Designing a minibinder against a cupin domain protein: worked problems

The target is a cupin domain-containing protein from Rhodobacterales; cupins are small proteins built around a barrel of beta strands. The binder is a 65-residue minibinder: two helices joined by a loop, with a short loop tail at the end.

Target sequence: MSRIVTIAHDNDRLSATEGPAPDLTPLEGLAVDYANLAEVRGVIVARGRVAPGAEVPAHAGPSDYLLYVLSGQGVLTLCDADGVETSRLTYAPGRLIVFPPDAQHGWINGDGDPLEWLGIDLSGL

Starting binder sequence: MSSRELRREEIRIRKEIARLYRELTRYKKKHPKKRGSKKARRLHRRINALERRLREEFGAQYFSH

A model of the two together, with the target as the first chain:
């Protein structure tokens, strides 16, 4: 189980608080497990996961979102506002994908590893 | 609309969005993507409209990242 360590100032020293990361839970209606891990000044750091071989239809968030792929290989579909695919690209671990607000996209993950990512959601800015 | 009524409507909208996403997923499995069909577009537009309502009327997000 992942741990989150929070470092804080305590006068002229540093303190550390350690706790378990939240479990990933399904987003209703989509085959995506998700959890916010931390929020600092309106920036949310999150994790997401899509099972091997799963497909996620076009969806979008309202904020700028940075997505760093931790695991999995597959296809990112880029869609118009009506969710119709207009182009696609592949992803693999180490790929950073930067989404503007309202960018309709979907996932077609390969049969190997799950798609897992670290997400940075700029909703508070 | 009262606070209780607003909360009930938000829950209803979230459940409908989830239902529509499930319907879209099922439809795409039955009719592999090749048919960027009117039905798929209609489902997406309905989802988009409901997500917009959450943001604008309830200050909420369906994907609360």
């Amino acid at each position: 189980m992942s741990r989150i360590v929070t470092i804080a100032h305590d006068n002229d020293r540093l303190s550390a608080t350690e706790g378990p990361a939240p479990d990933l839970t399904p987003l209703e209606g989509l085959a995506v497990d998700y959890a916010n891990l931390a929020e600092v000044r309106g920036v949310i750091v999150a994790r997401g996961r899509v099972a091997p071989g799963a497909e996620v239809p076009a969806h979008a968030g309202p904020s700028d979102y940075l997505l760093y792929v931790l695991s999995g290989q597959g296809v990112l579909t880029l869609c118009d506002a009506d969710g119709v695919e207009t182009s696609r690209l592949t992803y693999a671990p180490g790929r950073l994908i930067v989404f503007p607000p309202d960018a309709q996209h979907g996932w077609i993950n390969g049969d190997g590893d799950p798609l897992e990512w670290l997400g940075i959601d700029l909703s508070g800015l | 609309m009262s606070s209780r009524e607003l909360r009930r409507e938000e829950i209803r909208i979230r459940k409908e969005i989830a239902r529509l996403y499930r319907e879209l997923t099922r439809y795409k499995k039955k009719h592999p993507k090749k048919r960027g069909s009117k039905k798929a577009r209609r489902l997406h537009r309905r989802i988009n409209a409901l997500e917009r309502r959450l943001r604008e009327e309830f200050g909420a997000q369906y994907f609360s990242h």

The site is a rim of target loops (L27 to L30, P57 to P62, A81 to V84) beside strand residues such as Y34. It mixes greasy, aromatic and acidic surface. In the starting design, helix 1 of the binder lies along E28, G29, L30 and P57, helix 2 covers A81 to V84, and the tail reaches L27, Y34 and P62. All of these structures, and the effects described below, are computed predictions judged at the binding interface, not measurements. Each problem changes the running best, meaning the best design found up to that point.

1. Problem: Binder residue A18 sits on helix 1. What happens with the mutation A18H? Solution: The variant is predicted to bind more weakly, so the starting design remains the running best. A18 rests its small side chain against target E28. For H18 the model settles on no dependable placement, so its new contacts can't be read. One possible reason is size: histidine is much bulkier than alanine.

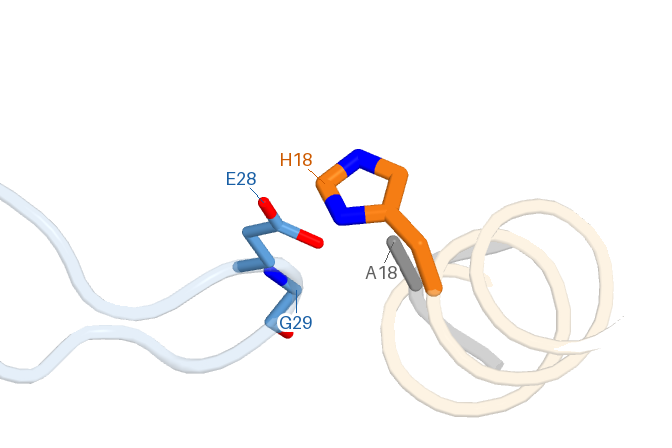
Close-up of A18H, with the old side chain in gray, the new one in orange and target residues E28 and G29 in blue. Throughout, dashed lines are the polar contacts of just the one model drawn; only those that persist from model to model count as bonds in the text.

2. Problem: R55 is on helix 2. Does the greasy, uncharged side chain of R55M help? Solution: The calculation disfavors it, and the running best is unchanged. R55 has no steady contact with the target to lose, and M55 has no reliable placement. The contacts therefore don't explain the result.

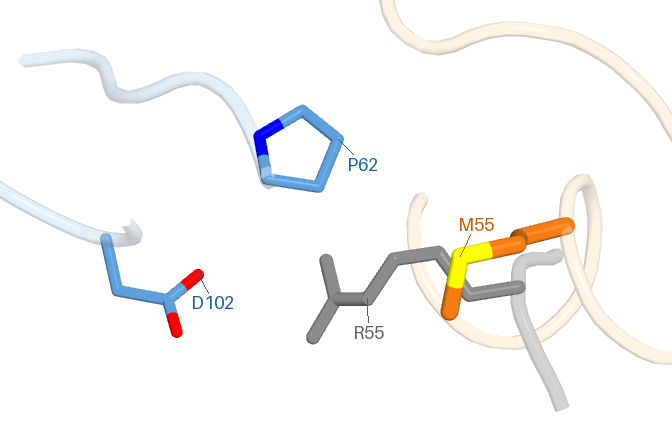
Close-up of R55M, with target residues P62 and D102.

3. Problem: R22T/H44S/H65N trims three places at once: helix 1, helix 2 and the tail. Can the interface spare these side chains? Solution: This variant is much less likely to bind, by the model, and is set aside. R22 lies against target G29, H44 covers A58, D82 and G83, and H65 touches Y34 while its backbone hydrogen-bonds to N36. None of the replacements is placed with confidence. Smaller side chains may simply cover less surface, but the three effects can't be separated.

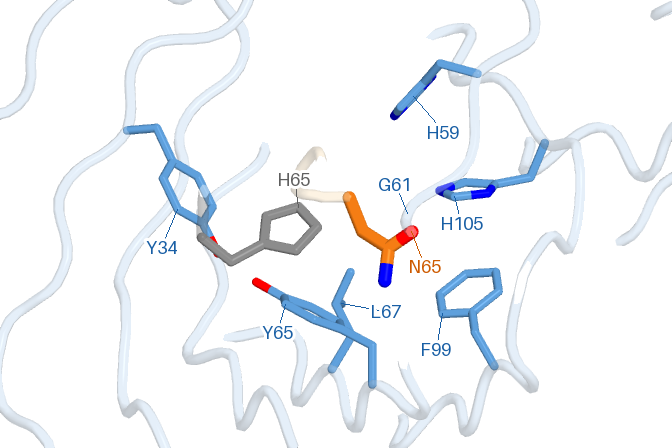
Close-up of H65N laid onto the earlier design's pose, with target residues Y34, H59, G61, Y65, L67, F99 and H105.

4. Problem: R22P/L24F/R45Q changes two residues on helix 1 and one on helix 2. How does the trio fare? Solution: It scores below the running best, which stays as it was. R22 touches G29, L24 lies on P57, and R45 both touches D82 and forms a salt bridge with it. The new side chains have no trustworthy pose. Proline tends to disrupt helices and glutamine has no charge to offer D82, so either could contribute, though the blame can't be assigned.

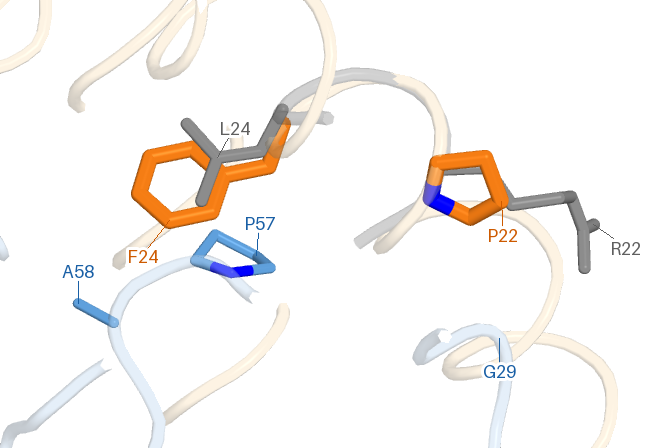
Close-up of R22P and L24F, with target residues G29, P57 and A58.

5. Problem: Y21F/R22Q removes a hydroxyl and a charge from helix 1, while K33E reverses a charge in the loop between the helices. Do these matter? Solution: The variant is predicted to bind about as well as the running best, so it isn't carried forward. F21 keeps Y21's contacts with G29, L30 and H59, and Q22 still touches G29 as R22 does. Residue 33 has no steady target contact either way. The unchanged contacts fit the unchanged result.

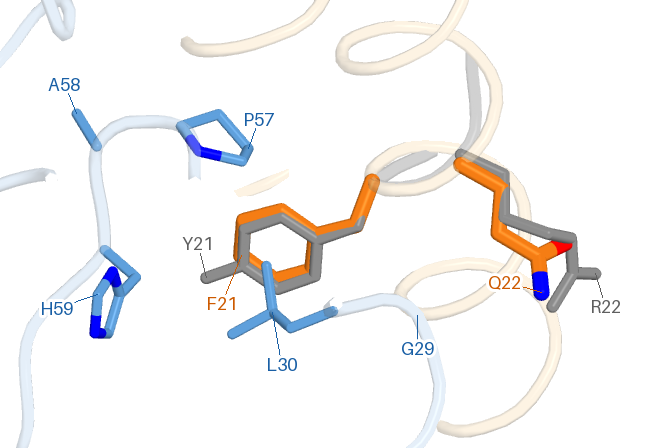
Close-up of Y21F and R22Q, with target residues G29, L30, P57, A58 and H59.

6. Problem: L24F/R41Y/R45W puts an aromatic ring at one helix 1 position and two helix 2 positions. Does the site welcome them? Solution: The variant is predicted to destabilize the complex strongly, and the running best stands. L24 lies on P57, R41 on V84, and R45 pairs with D82. No ring is confidently placed. Losing the positive charge opposite acidic D82 is a plausible part of the cost, but only a part.

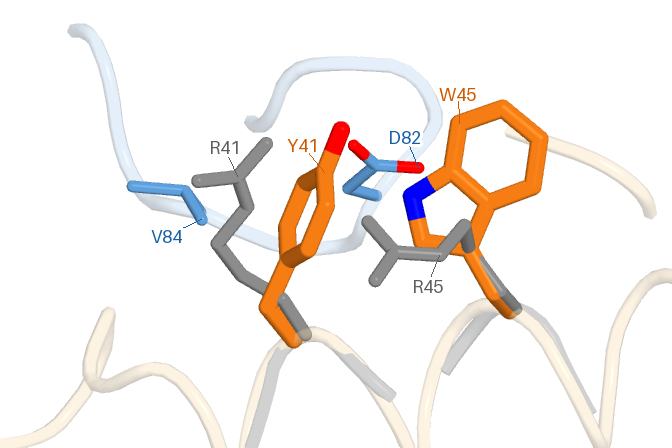
Close-up of R41Y and R45W laid onto the earlier design's pose, with target residues D82 and V84.

7. Problem: R14I/A18G alters two helix 1 residues, and R41W a helix 2 residue. What is the combined effect? Solution: The calculation heavily disfavors this variant, and it is dropped. R14 only grazes E28, A18 rests on E28, and R41 covers V84; their replacements can't be placed reliably. Glycine makes helices more flexible, which may hurt, but the other two mutations are equally open to suspicion.

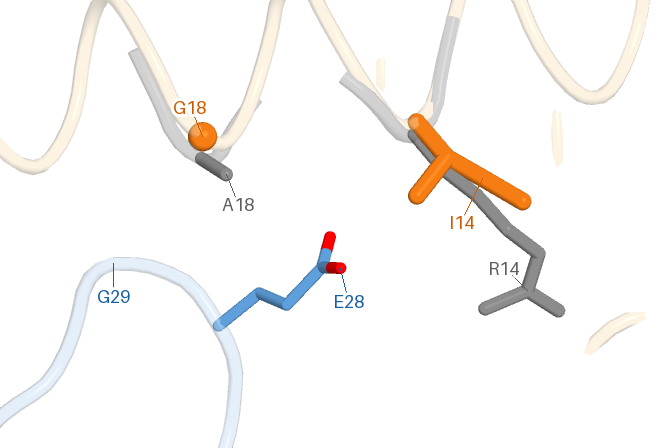
Close-up of R14I and A18G laid onto the earlier design's pose, with target residues E28 and G29.

8. Problem: F63L/S64R/H65M rewrites the last three residues of the binder's tail. What does the new ending do? Solution: It is predicted to bind far more tightly and becomes the running best. L63 keeps F63's contacts with L30 and H59 but gives up L27. S64 had no steady contact, whereas R64 forms a salt bridge with D121. M65 leaves Y34 and N36 to lie against Y65 and W117, and its backbone hydrogen-bonds to G61 and H105. A greasy end among aromatic residues and a charge pair beside it plausibly help together; the shares are unknown.

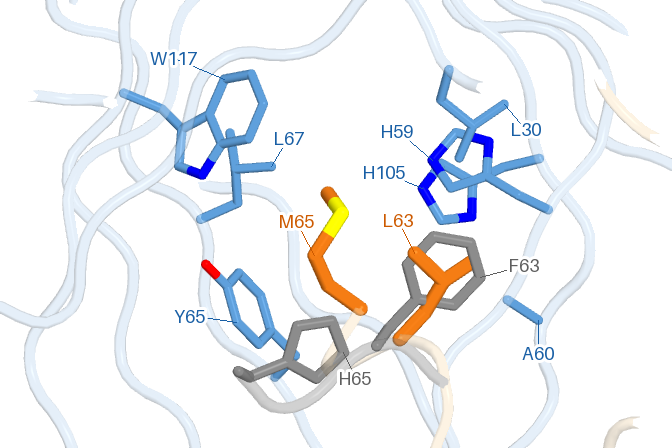
Close-up of F63L and H65M, with the old binder laid onto the new pose and target residues L30, H59, A60, Y65, L67, H105 and W117.

9. Problem: What if the new tail end turns acidic, with M65D alone? Solution: The variant scores far below the running best, which keeps M65. The contacts of M65 with Y65 and W117 vanish, as do its backbone hydrogen bonds to G61 and H105; D65 has no steady contact at all. Nearby, R64 no longer lies against D121. A charged side chain is likely a poor match for this aromatic pocket.

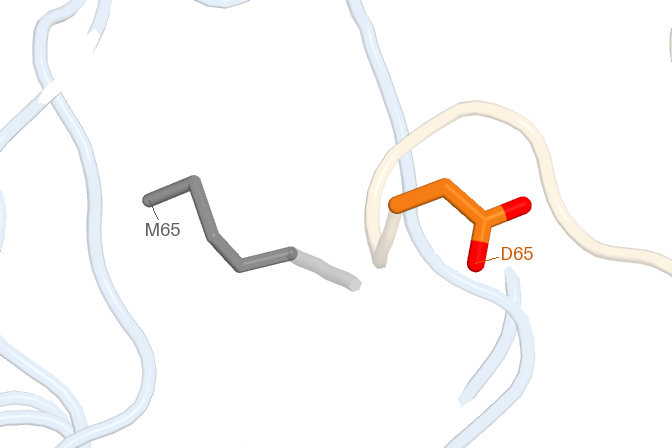
Close-up of M65D, with the old binder laid onto the new pose and no target residue close enough to be drawn.

10. Problem: Q61 opens the tail. Can it become a long, charged side chain, as in Q61R? Solution: By the model, this variant is far less likely to bind, and Q61 is retained. Q61 lies on P62, but R61 only skims E39, I44 and S123. Elsewhere, Y62 loses its hydrogen bond to the backbone of E28, L63 its contact with L30, and M65 its backbone hydrogen bond to H105. R35 gains a salt bridge with E55, which evidently doesn't compensate. The larger, charged side chain may disturb the tail.

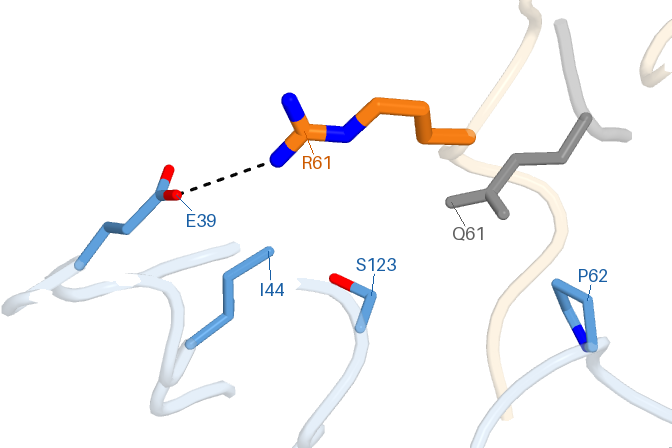
Close-up of Q61R, with target residues E39, I44, P62 and S123.

11. Problem: Position 55 on helix 2 returns, this time with a large aromatic side chain: R55W. Is it an improvement? Solution: Yes, the variant is predicted to stabilize the complex, and W55 is carried forward. In the current pose R55 touches P62; W55 covers both P62 and S123. Y21 trades H59 for P57, and H44 gains hydrogen bonds to the backbones of A81 and G83, while R45's packing on D82 and N48's hydrogen bond to the A81 backbone are lost. The broad ring probably suits the proline surface.

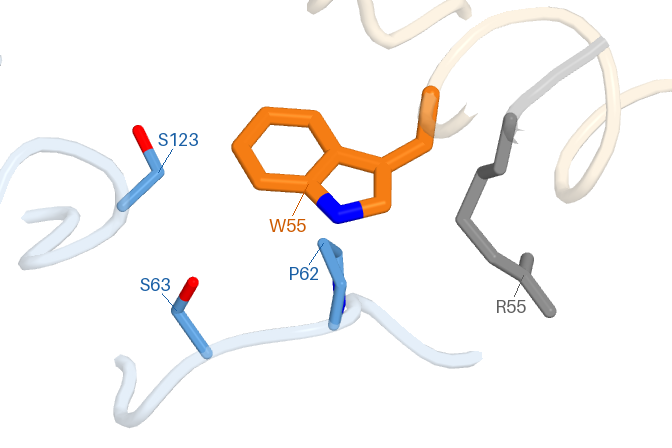
Close-up of R55W, with target residues P62, S63 and S123.

12. Problem: Y21H/R35F/W55Y changes helix 1, the loop between the helices, and helix 2. Are these rings interchangeable with what they replace? Solution: The variant is predicted to bind much more weakly, so the running best holds. H21 keeps L30 but loses G29 and P57. F35 touches V84 in place of R35's salt bridge with E55, and Y55 keeps P62 but not S123. H44 also loses its hydrogen bonds to the A81 and G83 backbones. New tail contacts with L27 and I44 don't make up for this. The lost charge pair may matter, but no single mutation can be blamed.

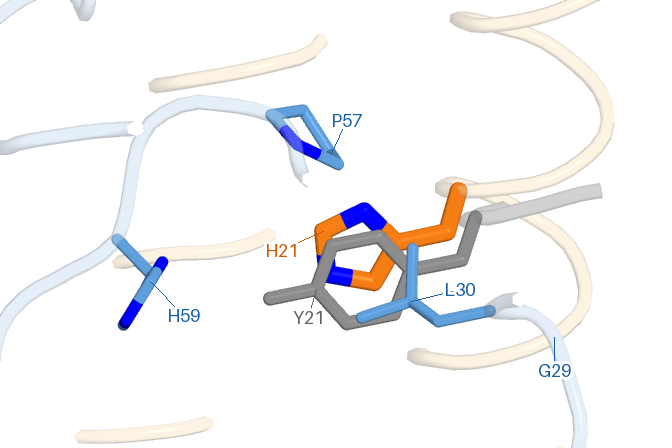
Close-up of Y21H, with target residues G29, L30, P57 and H59.

13. Problem: T25I/R26A/K28F makes the end of helix 1 greasier. Does that suit the target? Solution: The calculation favors this variant, which becomes the running best. T25 merely grazes G29, while I25 lies firmly against P57. Residue 26 has no steady contact before or after, and residue 28 shifts from brushing P57 to brushing E55. H44's hydrogen bond to the A81 backbone moves to that of D82. Isoleucine against proline is the clearest gain, though the mutations came as a set.

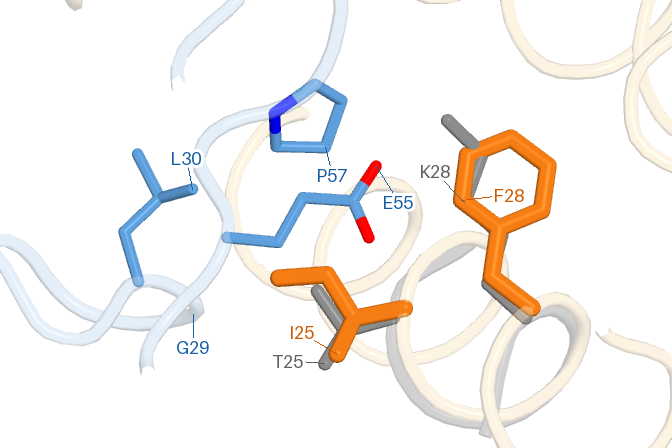
Close-up of T25I and K28F, with target residues G29, L30, E55 and P57.

14. Problem: I25S/F28K returns polar side chains to helix 1, and N48H adds a ring on helix 2. What follows? Solution: The variant scores below the running best and is not kept. S25 has no steady contact where I25 covers P57, and K28 goes back to grazing P57. H48 does gain a hydrogen bond to Q104, but W55 loses S123 and Q61 loses P62. Serine's small, polar side chain is a likely weakness, though not an isolated one.

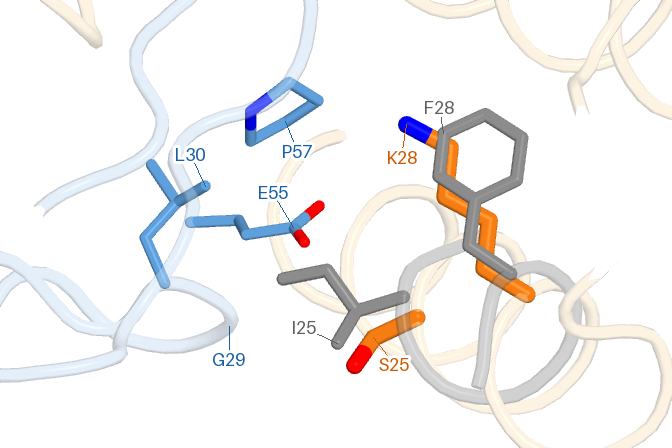
Close-up of I25S and F28K, with target residues G29, L30, E55 and P57.

15. Problem: In the tail, can L63 carry a positive charge, as in L63K? Solution: This single mutation is predicted to destabilize the complex strongly, so L63 stays. L63 lies on L30 and H59; K63 just skims L27 and Y34. Q61 also loses P62 and D121, and R22 loses G29. New polar links, N48 with Q104 and R52 with D102, don't rescue it. Lysine probably can't replace leucine's greasy contact.

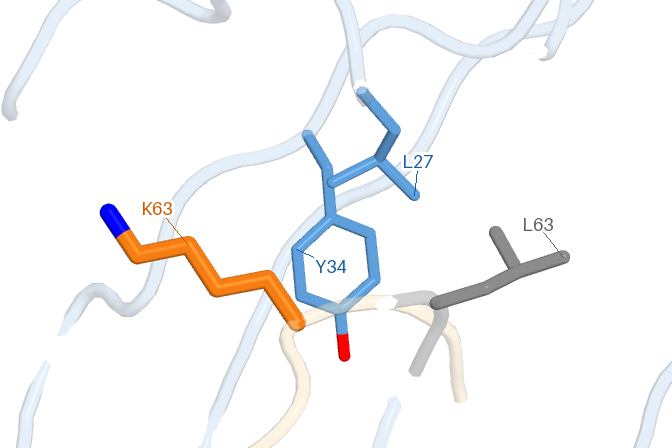
Close-up of L63K, with the old binder laid onto the new pose and target residues L27 and Y34.

16. Problem: A18L/R22H/L24A reshuffles size along helix 1. Can a larger side chain at 18 pay for a smaller one at 24? Solution: Apparently not: the variant is far less likely to bind, by the model, and the running best is untouched. L18 reaches E28, G29 and L30, and H22 adds a hydrogen bond to the G29 backbone. But A24 loses P57, Y21 loses G29, and H44 loses its hydrogen bonds to Q104 and the D82 backbone. Alanine is probably too short to replace leucine at 24, yet the trio can't be untangled.

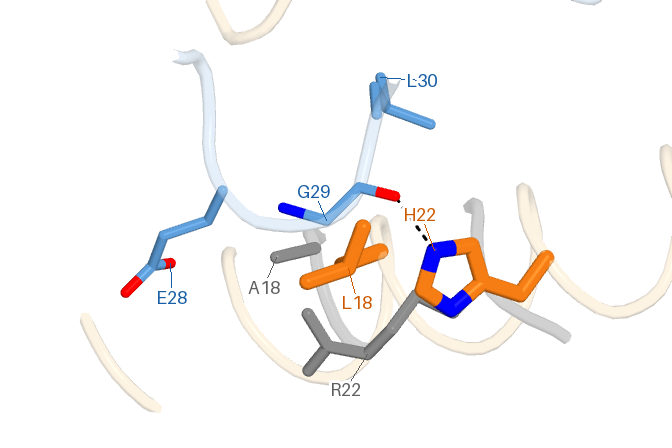
Close-up of A18L and R22H, with target residues E28, G29 and L30.

17. Problem: R35A removes a charge from the loop between the helices, while Q61I/L63P reshapes the tail. Does the interface tolerate this? Solution: The calculation strongly disfavors the variant, and the running best stays in place. A35 barely meets V84 where R35 pairs with E55. I61 swaps P62 and D121 for S123, and P63 swaps L30 and H59 for L27 and Y34. M65 loses V50 and W107. Proline's rigidity may shift the tail, but the lost charge pair is an equally fair suspect.

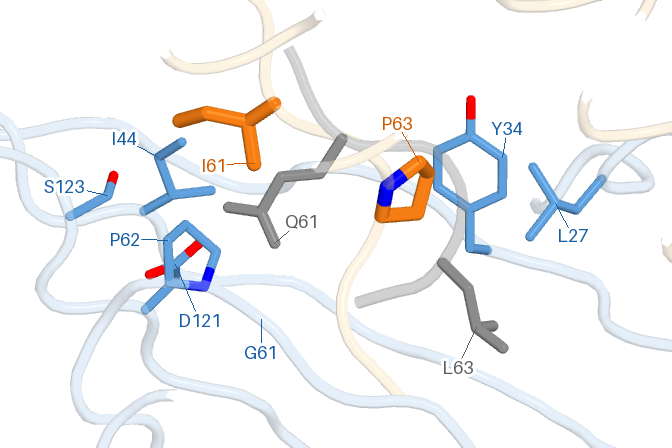
Close-up of Q61I and L63P, with target residues L27, Y34, I44, G61, P62, D121 and S123.

The best design overall is the one that gained T25I/R26A/K28F on top of R55W and F63L/S64R/H65M. It is predicted to bind far more tightly than the starting design.

Final binder sequence: MSSRELRREEIRIRKEIARLYRELIAYFKKHPKKRGSKKARRLHRRINALERRLWEEFGAQYLRM

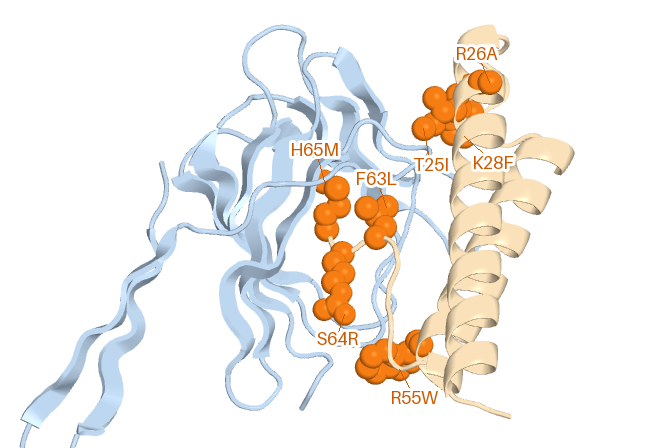
The whole final complex, with the target in pale blue, the binder in pale orange and the side chains that differ from the start as orange spheres.

What does this target want from a binder? The predictions favor a greasy tail end. M65 sits among V32, V50, V56, W107 and W117, where aspartate alone is heavily disfavored, and L63 covers L30 and H59, where lysine alone fares just as badly. Between them, R64 pairs with D121, although its own share of the gain was never isolated. Q61 is best left alone, since arginine there is costly. On helix 2, tryptophan at 55 is favored against P62 and S123, while methionine is not. On helix 1, the predictions favor a small residue at 18 over histidine, and greasy side chains at 24 and 25 facing P57, though the evidence at 24 and 25 comes only from grouped mutations. Positive charges at 35 and 45, opposite E55 and D82, look worth keeping with the same caution. Position 22 seems more forgiving, as glutamine passes there without harm. Above all, avoid putting charge where the target is greasy, or giving up a charge that faces an acid.